# Binder variants against an ACB domain-containing protein

The binder covered a patch of a eukaryotic ACB domain-containing protein made up of a loop, rich in nonpolar side chains, and parts of the neighbouring helices. All structures and effects on binding described here were computed, not measured.

Target sequence: MSAQSESFQKAVEDSKKLTSKPGPTELLELYALYKVGTGEDFSKATAPGMFDMKGKAKYNAWKKVAEEDKLTPEAAQAKYVELVEKLKGTYGYDANKVPETVGA

Starting design, a helical minibinder of 90 residues: SERAVARRIHRMAKKFTKRRDFVNWLKRVMREIGSREAMRRILDQVLRRIKEEFQEDFGDPAYPNRLRDVQAAVRLFREIKQEVLDSEGQ

Predicted starting complex, target first:
């Protein structure tokens, strides 16, 4: 189990408070960085079904970060923070918004 | 109803990871239905649901090769449909 930085924990909360929804690629990147950033083990990931195209996209995004990019949890957390800050600028941010699940 | 069976098959299609297991499961469903023609109509409805699910995202540049992925899924499902319907069913 990987320790999570305070900035990563804040970014996770902030990602749920965007005022417009990011595009699918940005959401997949958030998801993949979150999985690696929290220390989830890709070797134990459940393979998606043959016609589960969203599941395949998530699985492949996670695989890329874990096995191709080989990010450590710490590196993934840092990239997650950077991405959330960019998304806040692009899509808007409201600290008072009721959280939605984004990339987690 | 045939619509309900199609919804169930579509949901289950997303869970099967191996073609052989899905084919075998579909053959059991066809035996339970007892009609090859009803099964054909049901599988055609499932294919429409697969296409409709992807059409909402058609042309999204965030998913390069999305059209190709949809076409591959459609081809695979048609192969599976034919294999199931060609088998001995009731």

In the starting complex, F51 of the target loop lay among binder residues A13 and K14 of helix 1, F22 of helix 2, I50 of helix 3, and A73, L76, F77 and I80 of helix 4. The binder's K14 and F16 formed backbone hydrogen bonds with target G49 and M50, respectively. Binder loop residues D60 and Y63 rested against P24 on a target helix.

Each mutant was built on the best design so far and compared with it. All mutations were in the binder.

## 1. F22->W/F54->W

Binder F22 lay against target M50 and F51, while F54, in binder helix 3, had no stable contact. Both became tryptophan, and the predicted outcome for binding was a decline.

W22 kept the same partners and W54 reached target F51 and M53, but binder K14 and I50 lost their packing against F51. The larger rings may have crowded out existing contacts, although neither could be blamed alone. The starting design was retained.

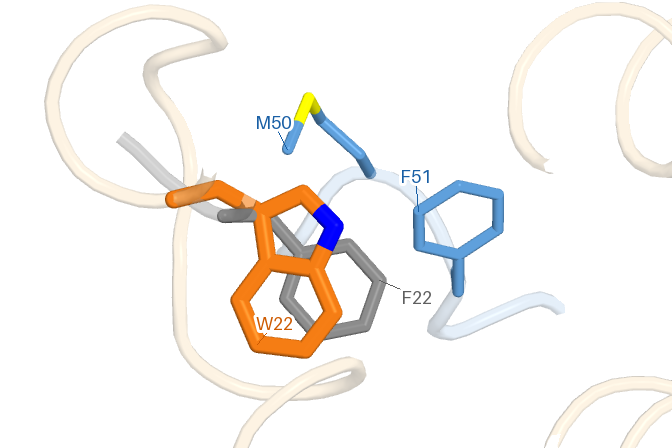
F22->W beside target M50 and F51, with the old side chain in gray, the new one in orange and target residues in blue. In every panel, a dashed line is a polar contact in that particular model; the discussion ignores those that don't recur across predictions.

## 2. A13->N/K14->L

In binder helix 1, A13 touched target F51, and K14 touched F51 and D52 as well as bonding to the G49 backbone. A13->N/K14->L, within this binding region, was predicted to disfavor binding.

The mutant could not be placed reliably on the target and was set aside. A polar asparagine may have fitted poorly against the aromatic ring, or leucine may have been a poor substitute for a long, positive side chain beside an aspartate.

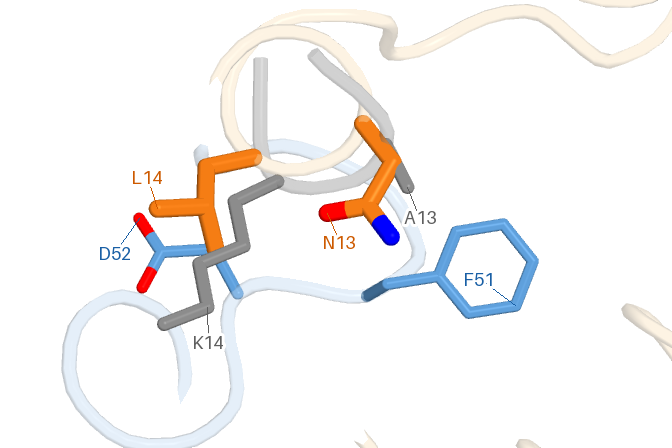
A13->N and K14->L with target F51 and D52.

## 3. D60->M/Y63->V

Binder loop residues D60 and Y63 both leaned on target P24. The computed verdict on D60->M/Y63->V was a probable wash, so the pair was not carried forward.

M60 found no lasting partner, and V63 only grazed target T25. Since both original contacts disappeared without an evident penalty, they probably contributed little.

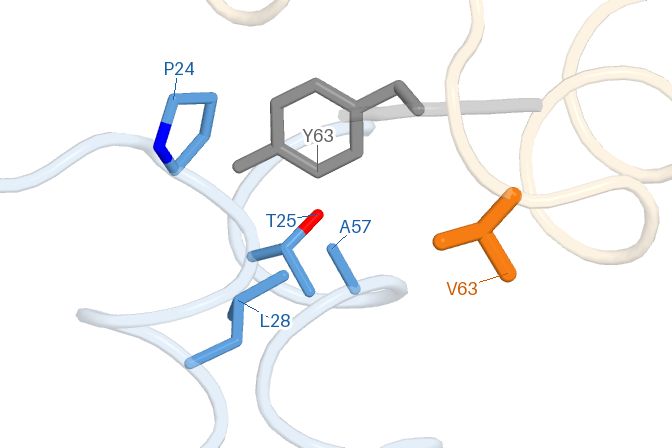
Y63->V with target P24, T25, L28 and A57.

## 4. K14->F/L76->I

Binder K14 lay along target G49, F51 and D52, and L76 met F51 from binder helix 4. K14->F/L76->I seemed to diminish predicted affinity and was dropped.

The modelled arrangement was too uncertain to show new contacts. Both replacements were hydrophobic, so shape or lost charge may have mattered: phenylalanine is bulkier than lysine and neutral, and isoleucine branches closer to the backbone than leucine.

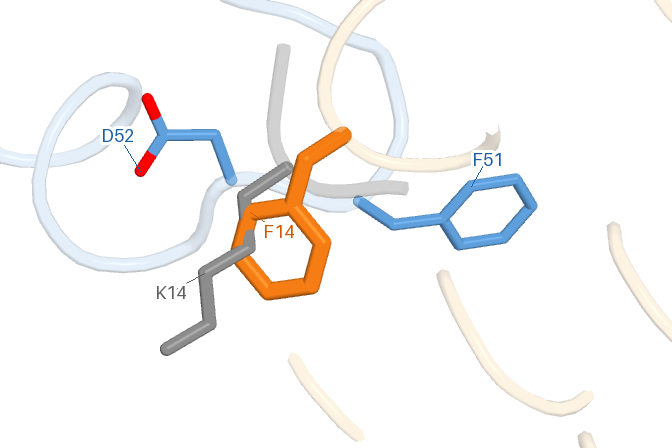
K14->F with target F51 and D52.

## 5. K14->Y/F22->L

This mutant changed binder K14, beside target F51 and D52, together with binder F22, which contacted target M50 and F51. Its predicted association was disfavored relative to the best design so far, still the starting sequence.

No dependable binding geometry emerged. Tyrosine may have been awkward at position 14, or leucine may have covered the target loop less fully than a phenyl ring. The pair did not separate these possibilities.

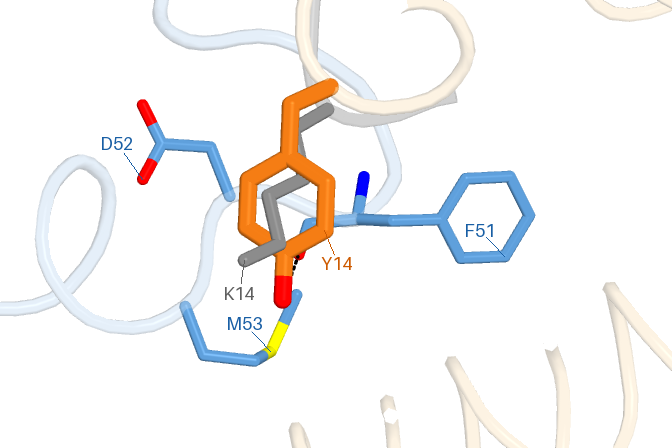
K14->Y with target F51, D52 and M53.

## 6. P61->G/Y63->P

In the loop between binder helices 3 and 4, P61 had no regular contact and Y63 rested on target P24. They became glycine and proline, respectively, and the predicted outcome was an improvement. Both mutations were carried forward.

The new residues made only glancing contacts, G61 with target P24 and T25, and P63 with T25. Nearby, however, binder F58 settled against target P24, and binder R66 against target A57. Glycine frees a backbone and proline restricts it, so the pair plausibly reshaped the loop and brought the flanking helices onto the target.

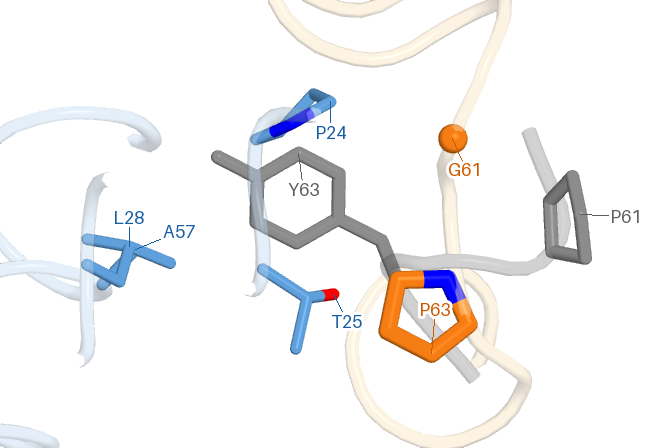
P61->G and Y63->P with target P24, T25, L28 and A57.

## 7. I80->A

I80, in binder helix 4, was among the side chains surrounding target F51. Shortening it to alanine was predicted to favor binding, and the mutation joined the two loop changes.

A80 had no persistent target contact, while binder R66, near the other end of the helix, gained a hydrogen bond to target T25. Removing bulk may have let the helix sit differently. The contact between I80 and target F51 was evidently dispensable.

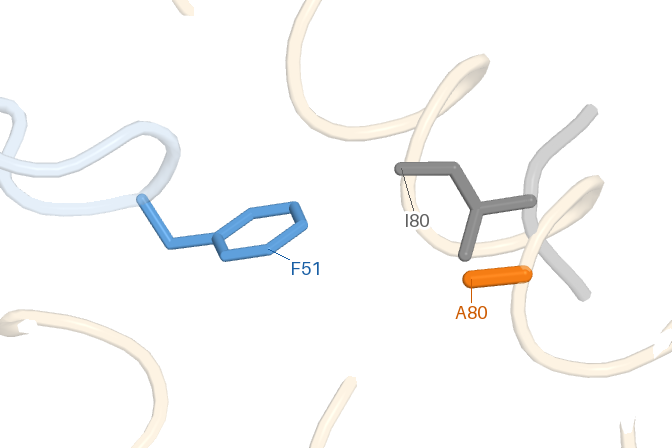
I80->A with target F51.

## 8. A73->Y

The methyl group of A73, in binder helix 4, sat against target F51 and M53. The prediction for A73->Y was a probable impairment, and a large one, so alanine stayed.

The mutant had no reliable placement on the target. An alanine already touching the loop probably left little spare room, and a tyrosine ring could have taken space that the target needed.

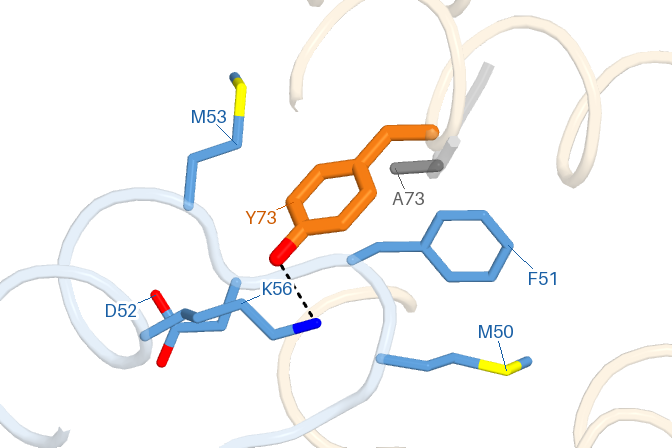
A73->Y with target M50, F51, D52, M53 and K56.

## 9. K14->G/L76->T

In the best design so far, binder K14 touched target D52, and binder L76 touched target M50 and F51. K14->G/L76->T seemed to diminish predicted affinity sharply and was not kept.

G14 only brushed target G49, F51 and D52, while T76 met F51 but no longer M50. Binder F54 and F58 lost contact with target M53, and F58 also left target K54. New contacts from binder R19 to target M50 and binder F58 to target L28 apparently did not compensate. Glycine and threonine are less favorable in helices than the residues they replaced, which may have helped shift the wider interface.

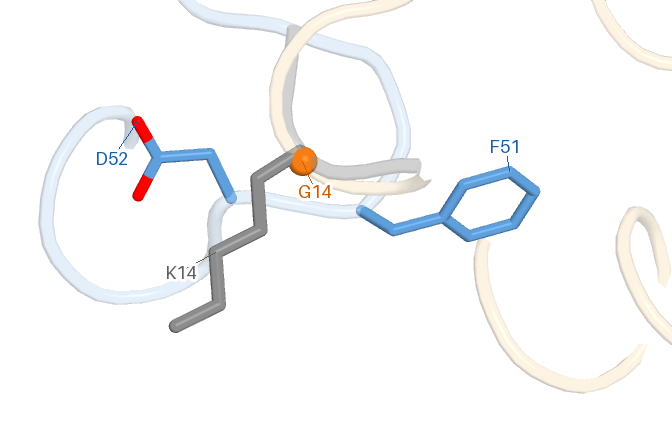
K14->G with target F51 and D52.

## 10. F22->A

The ring of binder F22 lay against target M50 and F51. For the binder carrying F22->A, predicted association was strongly disfavored relative to the best design so far, and phenylalanine was retained.

The complex was too uncertain for contacts to be assigned. Removing the ring probably left a hollow beside the target loop, and this single mutation tied the loss directly to position 22.

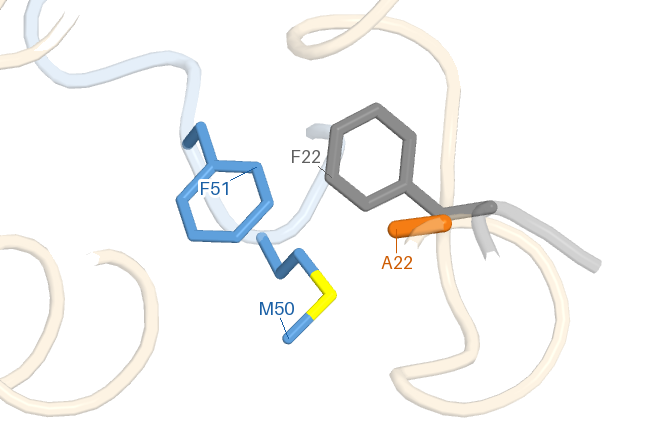
F22->A with target M50 and F51.

## 11. K14->H

Binder K14, whose neighbour across the interface was target D52, was changed alone to histidine. The predicted outcome was a steep decline, so lysine stayed.

No trustworthy bound arrangement was obtained. Histidine is shorter, ring-shaped and usually uncharged, and it may have been unable to follow the target loop as a flexible chain could. This agreed with the earlier mutants bearing rings at position 14, although those had each carried a second mutation.

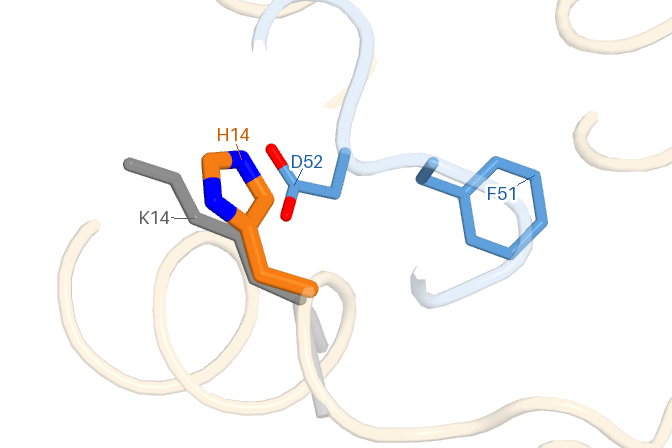
K14->H with target F51 and D52.

## 12. A73->R

Binder A73, in contact with target F51 and M53, was next replaced by arginine. This mutation was predicted to disfavor binding heavily and was discarded.

Again the binder could not be positioned with confidence. Arginine would have brought both bulk and charge into a nonpolar contact. Since the chemically different tyrosine also fared badly here, lack of room was the simplest shared explanation.

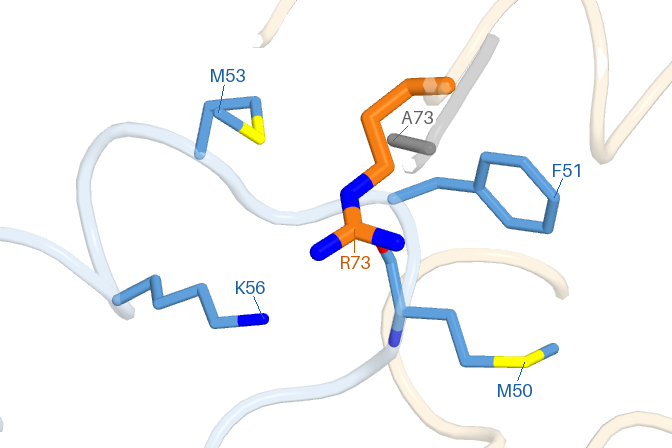
A73->R with target M50, F51, M53 and K56.

## 13. R66->V/V70->F

In binder helix 4, R66 hydrogen-bonded to target T25 and lay against A57, while V70 touched target M53. The computed verdict on R66->V/V70->F was a probable improvement, and both mutations were carried forward.

V66 gave up the hydrogen bond but kept target A57, and F70 stayed on M53. Binder P63 closed onto target T25 and L28, and binder D69 formed a hydrogen bond with target N60, though binder F58 left M53. An aromatic ring suits the polarizable side chain of methionine, and the shorter valine may have allowed a closer approach. Either mutation, or both, could have produced the gain.

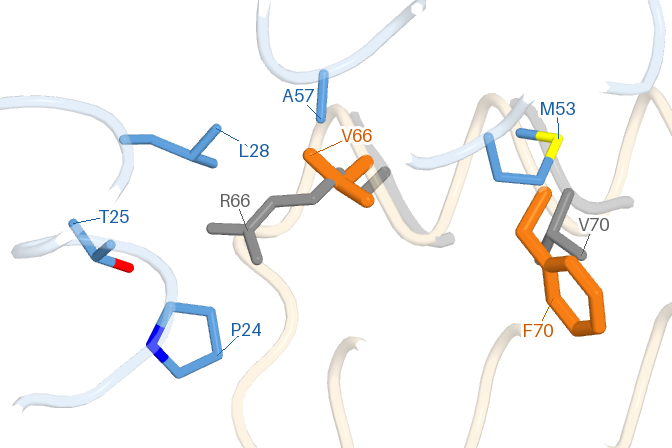
R66->V and V70->F with target P24, T25, L28, M53 and A57.

## 14. K14->M/L76->S

Binder K14 still touched target D52, and binder L76 still met target M50 and F51. K14->M/L76->S seemed to leave predicted affinity intact, and the best design so far was unchanged.

M14 lay against target F51 and D52 and made a backbone hydrogen bond with G49, whereas S76 scarcely reached F51. Binder P63 lost target L28, and binder D69 lost its bond to target N60. Methionine is long and unbranched like lysine, which suggested that shape mattered more than charge at position 14. A gain there might also have masked a loss at position 76.

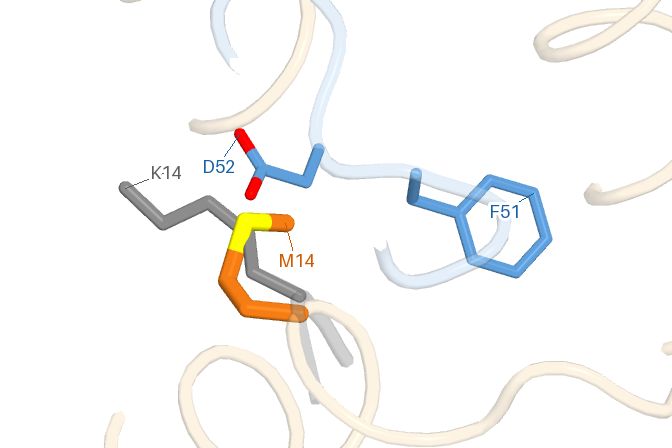
K14->M with target F51 and D52.

## 15. K18->N/V66->A

Binder loop residue K18 skimmed target M50, and binder V66 rested on target A57. With K18->N/V66->A, predicted association was on par with the best design so far, and the pair was not adopted.

N18 remained marginal at M50, and A66 touched A57 only lightly. Binder F58 regained target M53 and binder D69 met target K56, while binder P63 lost its packing against target T25. These exchanges may have balanced out, and valine itself did not appear essential at position 66.

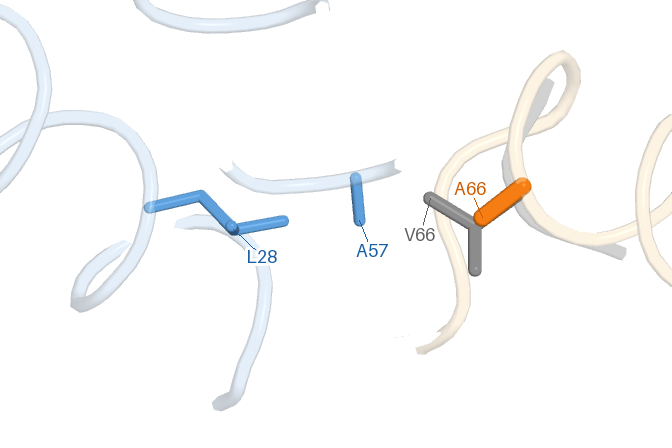
V66->A with target L28 and A57.

## 16. A6->V/E56->R

Neither A6 in binder helix 1 nor E56 in binder helix 3 had a consistent target contact. They became valine and arginine, respectively, and the predicted outcome was essentially no change. Neither was kept.

The new side chains likewise found no stable partner, which probably explained why even a charge reversal made so little difference.

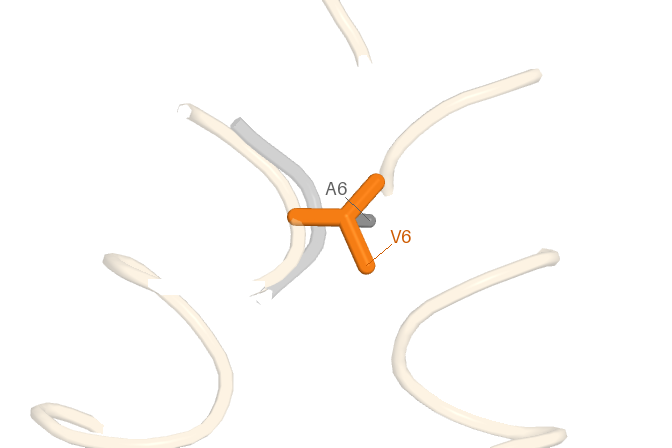
A6->V, with no target residue close enough to be drawn.

## The best design and what the target favored

The best design overall carried P61->G/Y63->P/R66->V/V70->F/I80->A. Its predicted binding ranked far above that of the starting design, and its interface was modelled with confidence.

Final sequence: SERAVARRIHRMAKKFTKRRDFVNWLKRVMREIGSREAMRRILDQVLRRIKEEFQEDFGDGAPPNVLRDFQAAVRLFREAKQEVLDSEGQ

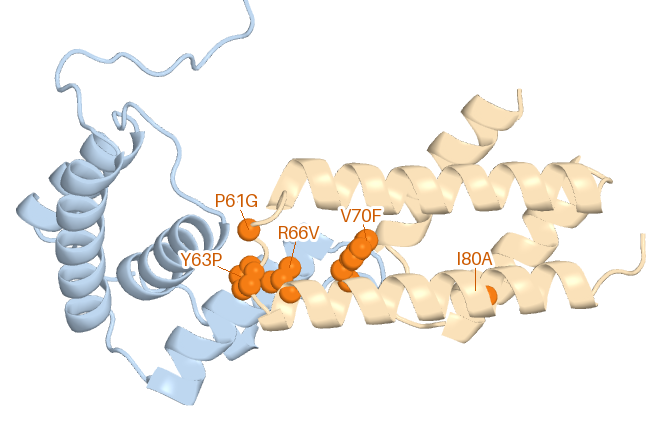
The whole final complex, with the target in pale blue, the binder in pale orange and side chains that differ from the start as orange spheres.

The predictions favored a closely fitted hydrophobic pocket for target F51, formed by binder A13, F22, I50, A73, L76 and F77, beside a backbone hydrogen bond from binder F16 to target M50. Single mutations gave the clearest preferences: phenylalanine at binder position 22, alanine at 73, and alanine over isoleucine at 80. Position 14, next to target D52, appeared to suit a long, flexible chain, either lysine or, as tested alongside S76, methionine.

Beyond that pocket, the predictions favored broad, mostly nonpolar coverage of the target helices. Binder F54 and F70 met target M53, binder F58 spanned target P24, K54 and A57, and binder P63 lay on target T25 and L28. Polar residues contributed contacts too, with binder D57 against target K54 and binder D69 bonded to target N60. The support for G61 with P63, and for V66 with F70, applied to each pair together.

The predictions argued against bulky residues at binder position 73, removal of the ring at 22, and rings at 14. Glycine or leucine at 14, and tryptophans at 22 and 54, also appeared in poorer mutants, though only in combinations. Around target F51, modelled binding favored a close fit over added bulk.